Reading a Two-Helix Binder Against a C2 Domain, One Substitution at a Time

The target is a C2 domain-containing protein from Didymodactylos carnosus; the sequence used here may be one domain of a longer protein. C2 domains are compact beta-sandwich folds, many of which bind membranes, often with the help of calcium.

Target sequence: MFCLEKCKQERKTHSIIYTMGRLTVEVLEGRHLKNEDIGGEDDAYVELWLLDDQKDKQRTKVVNNSNNPKWKETLVFDLGGKKYDYLQVAVYDKDPVGQDHIGSAKVDLKNVYGSGESIEWITLAPGAGGTAINGLIHLKMKYEN

The binder is a minibinder of 85 residues that meets the target with two helices.

Starting design: NEKEEEARKAADMVSPAIEALRKILDEKEKARKAGEEEAAKFTAEEIQILASLISQAMNYIDRYDLTKAQETIDKLIERVQALQQ

Predicted starting complex, target first:
């Protein structure tokens, strides 16, 4: 009895919060990540954000020594009733003394808002305005209103 | 299963194209630093097309549309080979 009433109350509370919109991003894997280091492959992790000031930035764990890492890690963004145009992606190689940028992308969220979910391979560029191919990232995205 | 193995083999056909393209980009950057700017301009447009073909091929593979994946991979390989000449 107590558990059922508490579960109903929690479901009602989560429903209210849920109507503000949520973007769930599963970072599945990378392939062909660029690696210039001798003696090893990348120790790669992924950063994701929606805001231009990056205050909402989240990151995956590091997958050591692979240019084809498999993160299979889910990151969740509360949208606060807004629909951002792009998910911003940056992939880094973590070195003993810091990190090096591998590649970046801006992922158009139009299809995810329209269909509710999307699974995509996305090419990574070296940075702003770059059109090189520094690897691919595999994302599964879900939008819940 | 058999579809997953065919999809994996298709994805592995993209690898040589990416490797060849990276070599082209390295040589292009060397030429740009040596003052050969016209080549950099042309290659930037072609690289955008190639990046799109790579993502399209991988997305067709995800959906197990291996006919369209192969057609897209063939276009990718042809364009990379044209850049190597």
């Amino acid at each position: 009895m107590f558990c059922l009433e508490k579960c109903k109350q929690e479901r009602k509370t989560h429903s209210i919060i849920y109507t503000m919109g949520r973007l769930t991003v599963e970072v599945l894997e990378g392939r062909h990540l660029k690696n210039e280091d001798i003696g090893g492959e990348d120790d790669a992790y992924v950063e994701l954000w929606l805001l231009d000031d990056q205050k909402d930035k989240q990151r995956t764990k590091v997958v050591n020594n692979s240019n084809n890492p498999k993160w299979k890690e889910t990151l969740v963004f509360d949208l606060g009733g807004k629909k951002y145009d792009y998910l911003q992606v940056a992939v880094y190689d973590k070195d003993p003394v810091g990190q090096d940028h591998i590649g970046s992308a801006k992922v158009d969220l139009k299809n995810v808002y329209g269909s509710g979910e999307s699974i995509e391979w996305i090419t990574l560029a070296p940075g702003a305005g770059g059109t090189a191919i520094n690897g691919l990232i595999h994302l599964k995205m879900k939008y819940e209103n | 299963n058999e579809k997953e193995e065919e999809a994996r083999k298709a994805a592995d056909m993209v690898s040589p194209a990416i490797e060849a393209l990276r070599k082209i980009l390295d040589e292009k950057e060397k030429a740009r630093k040596a003052g050969e700017e016209e080549a950099a301009k042309f290659t930037a447009e072609e690289i955008q097309i190639l990046a799109s073909l790579i993502s399209q091929a991988m997305n067709y593979i995800d959906r197990y549309d291996l006919t369209k994946a192969q057609e897209t991979i063939d276009k990718l390989i042809e364009r990379v080979q044209a850049l190597q000449q």

The structures here are predicted, and the binding outcomes are computed from them, not measured at the bench.

The site combines strand residues (R31, I119, E120, W121, T123, N134, G135, L136, H138) with loop residues (H32, K34, T131, A132, I133). It offers positive charge at R31 and K34, greasy surface around I133 and L136, a broad aromatic ring at W121, and exposed backbone that can hydrogen-bond.

In the starting design, binder helix 1 places D12 in a salt bridge with target R31, S15 in a hydrogen bond with H32, and R22 in hydrogen bonds to the backbone of H32 and I133. I18, L21 and L25 add contacts with H32, I133 and A132. On helix 2, I47, A51, I54 and M58 cover T131, T123, I133, L136 and W121, while N59 and D62 add polar contacts near W121 and H138.

Each trial changes the working design, meaning the best version so far. Try to answer each question before reading on.

Trial 1. Binder A51 is a small residue in the middle of helix 2. What happens with A51E?
Result: the substitution is predicted to be severely damaging, and the working design stays as it was. Alanine sits against target T123 and I133. With glutamate, the model finds no reliable placement, so there are no new contacts to read. A likely reason is that a longer, charged side chain suits this close, partly greasy spot poorly.

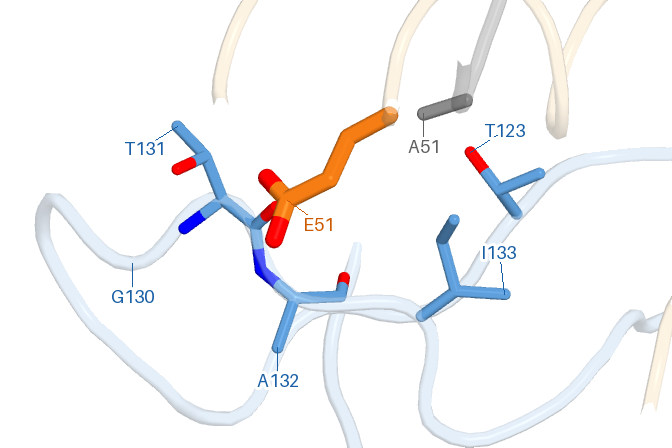
Close-up of A51E, laid onto the earlier design's pose, with the old side chain in gray, the new one in orange and target residues T123, G130, T131, A132 and I133 in blue. In every panel, a dashed line is a polar contact in that particular model; the text follows the consensus of the predictions, so the two can differ.

Trial 2. R22T shortens a polar residue on helix 1, and S55L makes a helix 2 residue greasy. How does the pair R22T/S55L fare?
Result: by the model, this version is far less likely to bind, and it is not kept. R22 had hydrogen-bonded to the backbone of target H32 and I133, while S55 only grazed W121 and T123. Neither new residue has a dependable pose. Threonine may be too short to replace arginine's reach, but the pair was tested together, so the blame cannot be divided.

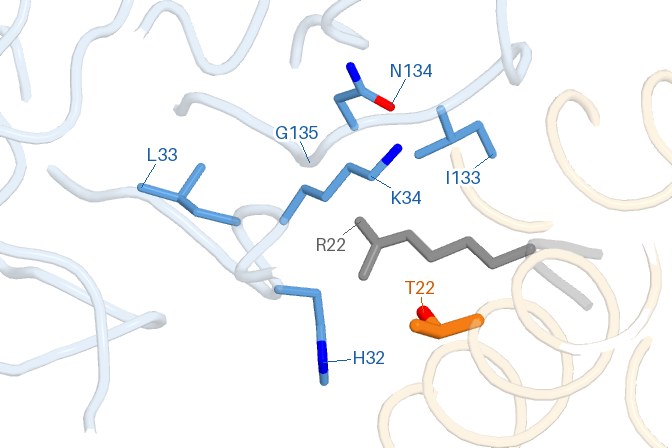
Close-up of R22T, with target residues H32, L33, K34, I133, N134 and G135.

Trial 3. S15 lies on helix 1, near target R31 and H32. Does S15D help?
Result: predicted affinity rises, and the working design now carries D15. Serine's hydrogen bond to H32 gives way to a salt bridge with R31, and aspartate also rests against H32. The gain probably reflects a negative charge placed beside a positive one.

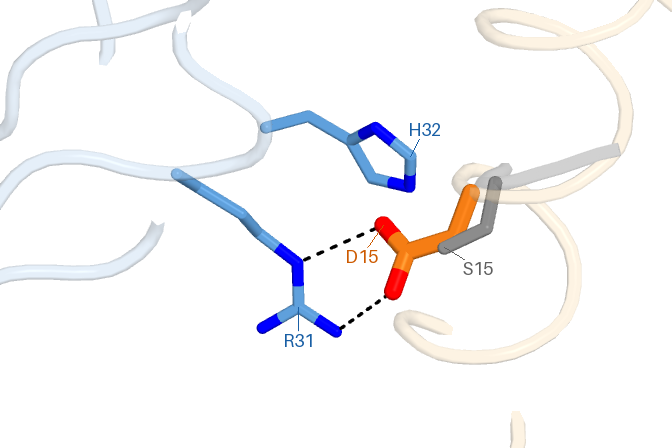
Close-up of S15D beside target residues R31 and H32.

Trial 4. K3L changes a residue near the start of helix 1, and I18V trims one that faces the target. What does K3L/I18V do?
Result: the pair is predicted to be tolerated, with no clear change, and is not carried forward. Position 3 has no steady target contact before or after. At position 18, valine still rests against H32, as isoleucine did, so a slightly smaller greasy side chain seems to do the same job.

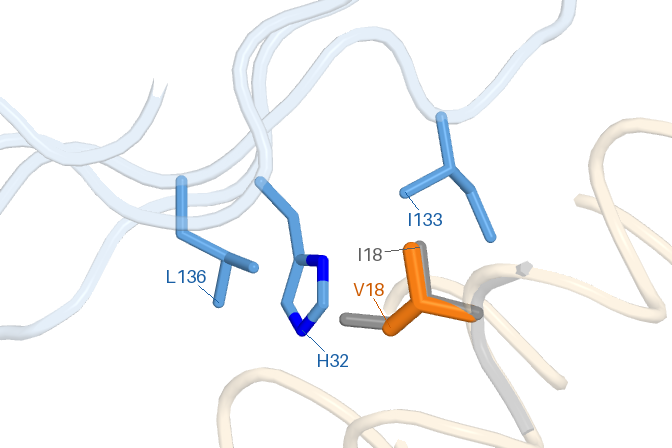
Close-up of I18V, with target residues H32, I133 and L136.

Trial 5. A44 is on helix 2, away from any steady target contact. Is A44P a risk?
Result: the model sees practically no difference, and the working design keeps A44. Proline makes no steady contact either. D15 gains a hydrogen bond to H32, yet this brings no clear predicted benefit.

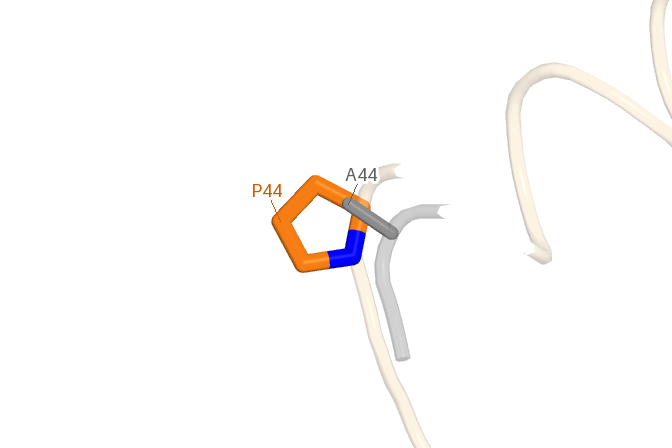
Close-up of A44P, where no target residue is close enough to be drawn.

Trial 6. D12A removes an acid from helix 1, and R22Q swaps a charged residue for a neutral polar one. Can D12A/R22Q pay off?
Result: the combination is predicted to be advantageous, and both substitutions join the working design. A12 loses the salt bridge with R31, but D15 still holds one. Q22 keeps the hydrogen bonds to the backbone of H32 and I133 while giving up arginine's contact with K34. Elsewhere, D26 now forms a salt bridge with K34. Removing a positive charge from near K34 may help, though the trial does not separate the two substitutions.

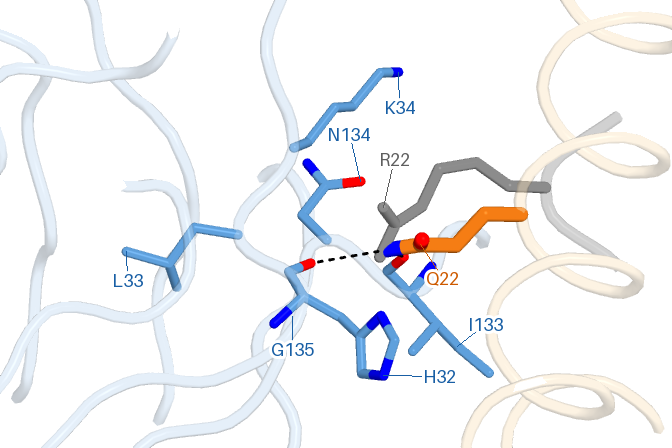
Close-up of R22Q, with target residues H32, L33, K34, I133, N134 and G135.

Trial 7. The working design has changed since A44P was last tried. Does A44P behave differently now?
Result: again it is predicted to be tolerated without a clear gain, and A44 stays. Alanine only brushes target T131, whereas proline rests against it more firmly. That extra contact evidently counts for little in the prediction.

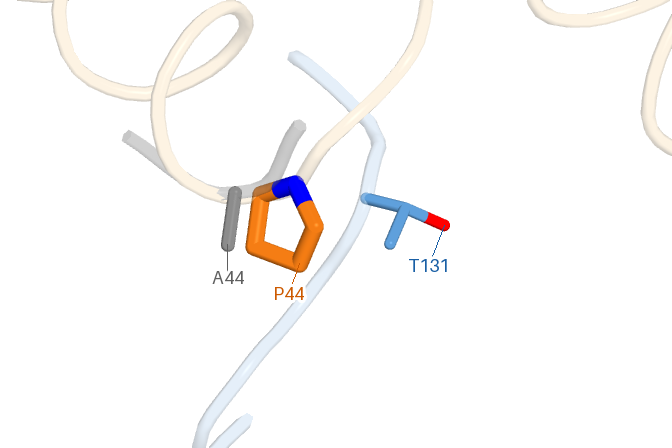
Close-up of A44P beside target residue T131.

Trial 8. A11V enlarges a helix 1 residue at the edge of the site, and F42V shrinks a loop residue. What comes of A11V/F42V?
Result: this version is more likely to bind, by the model, and the working design takes on both. The contacts do not explain why. Position 11 has only a slight contact with R31 before and after, position 42 has no steady one, and M58 even loses its contact with R31.

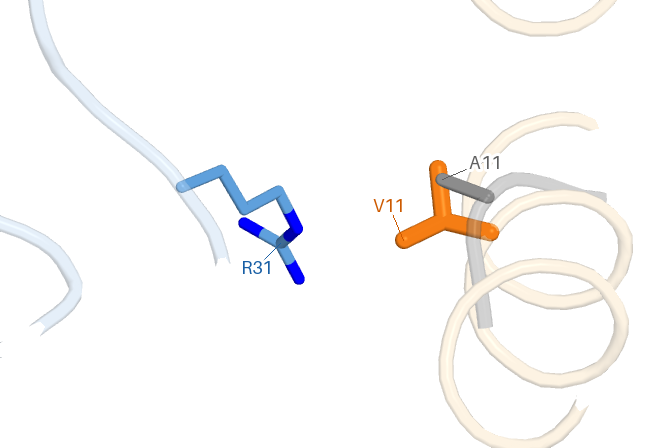
Close-up of A11V beside target residue R31.

Trial 9. L25M alters a greasy helix 1 residue, and A51K puts a long, positive side chain at position 51. Does L25M/A51K work?
Result: predicted affinity falls sharply, and the working design is unchanged. M25 still rests against A132. K51 keeps I133 and gains hydrogen bonds to the backbone of T131 and A132, but loses T123. Meanwhile I54 loses T123 and I133, and N59 no longer rests against W121. The bulk of lysine may disturb its neighbours, although L25M was changed at the same time.

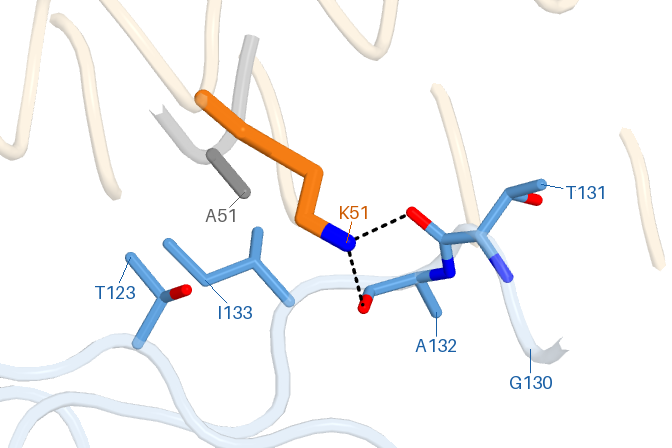
Close-up of A51K, with target residues T123, G130, T131, A132 and I133.

Trial 10. Would a large aromatic residue suit the same position better, as in A51Y?
Result: it is predicted to be damaging, and A51 remains. On paper the contacts grow: Y51 touches T123, A125 and I133, its backbone hydrogen-bonds to T123, and its side chain hydrogen-bonds to the backbone of A132. I54, however, loses T123. The extra contacts do not rescue the prediction, which suggests that size itself is costly here.

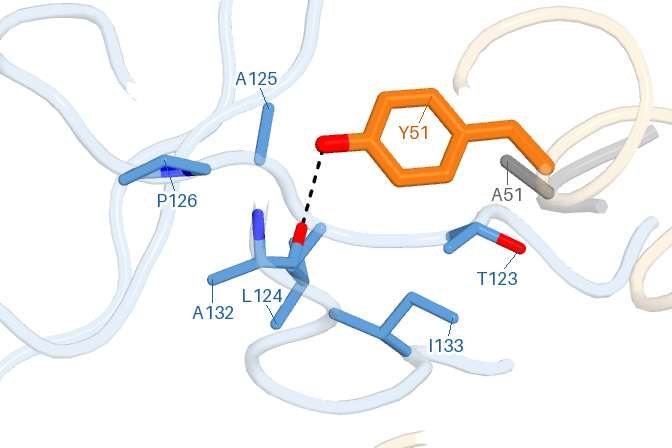
Close-up of A51Y, with target residues T123, L124, A125, P126, A132 and I133.

Trial 11. I47 sits on helix 2 against target T131. What if it is trimmed, as in I47V?
Result: no meaningful change is predicted, and I47 is retained. Valine still meets T131 and also touches A132 and I133. Both side chains are greasy and similar in size, which probably explains the even result.

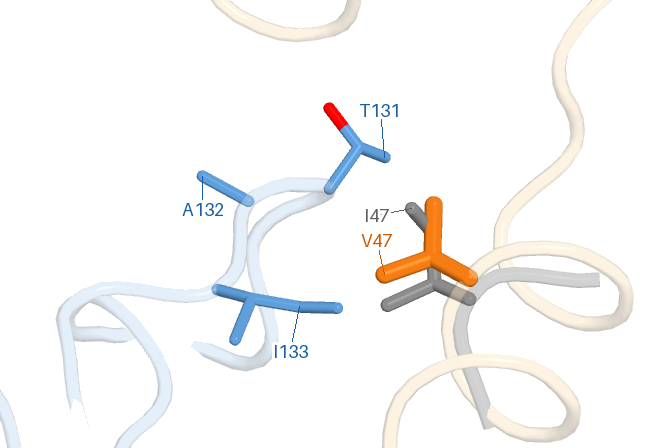
Close-up of I47V, with target residues T131, A132 and I133.

Trial 12. Q22S shortens the polar residue on helix 1, and M58K puts a charge where a greasy residue faces W121. How does Q22S/M58K do?
Result: the model rates it far less likely to bind, and neither substitution is kept. Q22 had hydrogen-bonded to the backbone of H32 and I133, and M58 had covered W121. No trustworthy pose emerges for either replacement. Serine's short reach and lysine's charge are both plausible problems, but this trial cannot tell them apart.

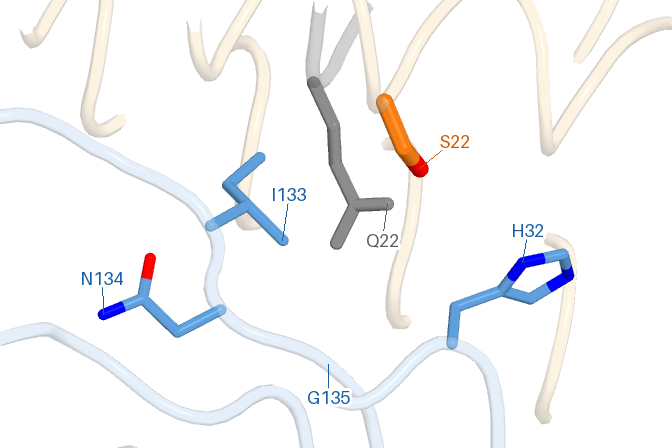
Close-up of Q22S, laid onto the earlier design's pose, with target residues H32, I133, N134 and G135.

Trial 13. D15E lengthens the acid on helix 1, and I54V trims a greasy residue on helix 2. Is D15E/I54V an improvement?
Result: it is predicted to be about even, so the working design stands. E15 keeps the salt bridge with R31 and both kinds of contact with H32. V54 holds on to T123 and L136 but loses I133, while L25 picks up I133. Keeping the negative charge at position 15 likely preserves what matters there.

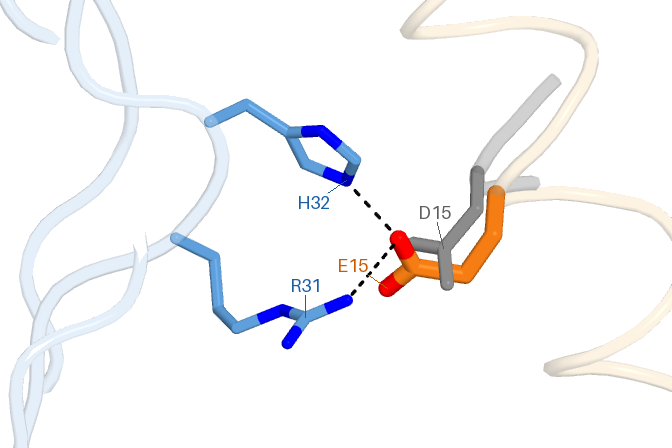
Close-up of D15E beside target residues R31 and H32.

Trial 14. I18Q makes a greasy helix 1 position polar, and Q22Y brings in a large aromatic. What does I18Q/Q22Y do?
Result: the pair is predicted to be strongly damaging and is dropped. Q18 still rests against H32. Y22 keeps a hydrogen bond to the backbone of H32, but its other one moves from I133 to G135, even as it touches H32, I133 and N134. The bulk of tyrosine may not suit this spot, though I18Q could share the blame.

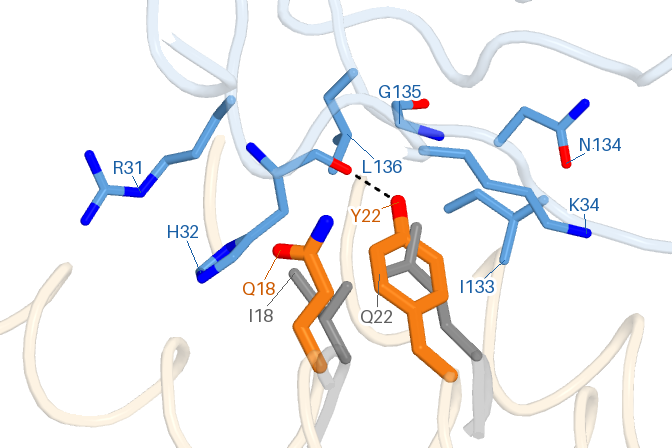
Close-up of Q22Y and I18Q, with target residues R31, H32, K34, I133, N134, G135 and L136.

Trial 15. V11A returns position 11 to alanine, and D15V replaces the acid with a greasy residue. Does V11A/D15V hold up?
Result: predicted affinity falls, and V11 and D15 both stay. V15 still rests against H32 but loses the salt bridge with R31 and the hydrogen bond to H32. A11 loses the slight touch on R31. Loss of the negative charge is a reasonable suspect, with V11A a possible contributor.

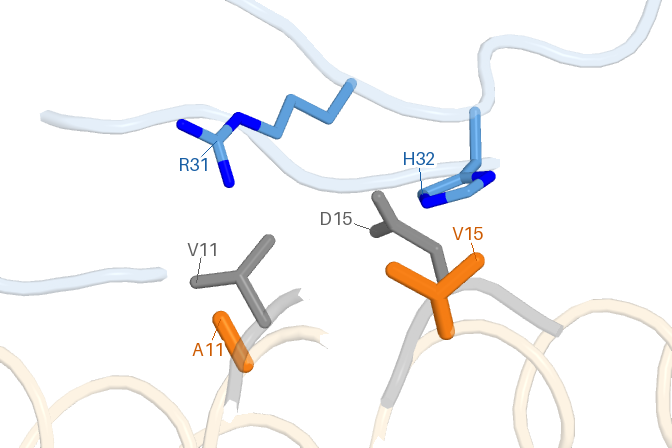
Close-up of D15V and V11A beside target residues R31 and H32.

Trial 16. D15R reverses the charge at position 15, and R63V removes one from helix 2. Can D15R/R63V succeed?
Result: the change is predicted to be damaging, and the working design is untouched. R15 keeps only its contact with H32, and position 63 loses a faint contact with I119. Placing arginine near target R31 sets two positive charges close together, which probably hurts, though R63V came along with it.

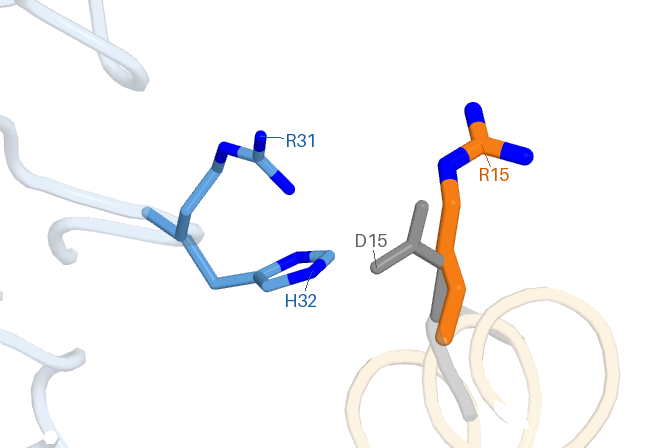
Close-up of D15R beside target residues R31 and H32.

Trial 17. A39 is in the loop between the helices, with no steady target contact. Does A39K matter?
Result: it is predicted to be tolerated, with no clear gain, and A39 is kept. Lysine makes no steady contact either. N59 loses its contact with W121, yet the prediction barely moves.

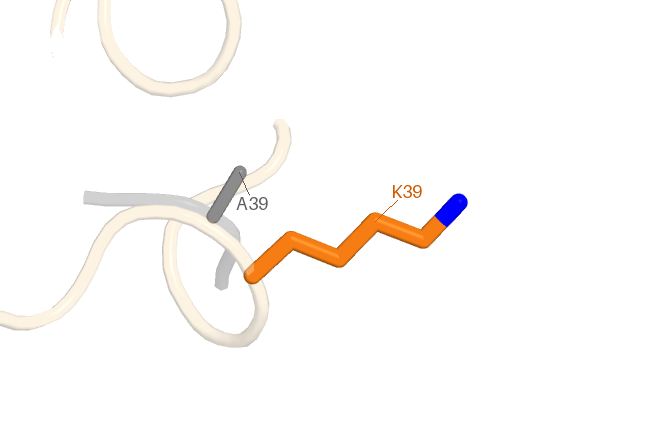
Close-up of A39K, where no target residue is close enough to be drawn.

The best design overall is therefore the one reached with A11V/F42V, which also carries S15D and D12A/R22Q. Its predicted affinity is far better than that of the starting design.

Final design: NEKEEEARKAVAMVDPAIEALQKILDEKEKARKAGEEEAAKVTAEEIQILASLISQAMNYIDRYDLTKAQETIDKLIERVQALQQ

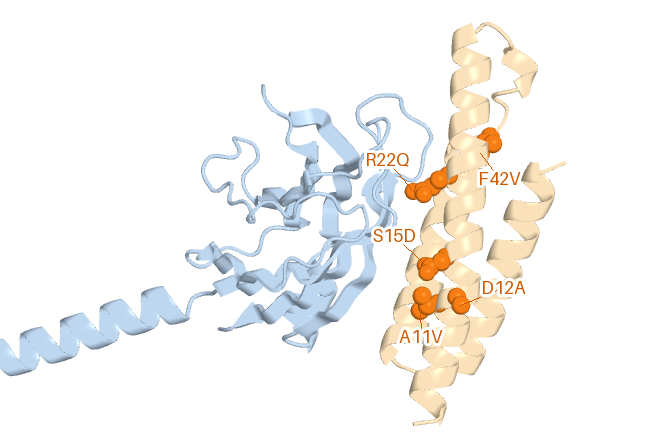
The whole final complex, with the target in pale blue, the binder in pale orange and the side chains that differ from the start as orange spheres.

What this target wants from a binder

On helix 1, the predictions favor an acid at position 15, facing target R31 and H32. Aspartate improves on serine, and glutamate appears to be an acceptable alternative. Valine and arginine both fare worse, each with a second substitution alongside.

Position 22 favors a polar side chain long enough to reach the backbone of H32 and I133. Glutamine arrives in an improved pair, while threonine, serine and tyrosine all appear in pairs that do much worse. Position 18 accepts valine in place of isoleucine; glutamine there remains doubtful, since it was tried only with Q22Y. D26, opposite K34, offers another match of opposite charges.

On helix 2, the predictions favor keeping position 51 small. Glutamate and tyrosine each fail alone, and lysine fails alongside L25M, even when new contacts form. Positions 47 and 54 suit greasy, branched side chains against T131, T123 and L136. M58 covers W121, and a lysine there is best treated with caution, although it was tested only with Q22S.

Two habits follow. Avoid positive charge beside R31, and do not judge a substitution by its number of contacts alone. Away from the interface, A44P and A39K change little, while the gain from A11V/F42V remains unexplained by contacts.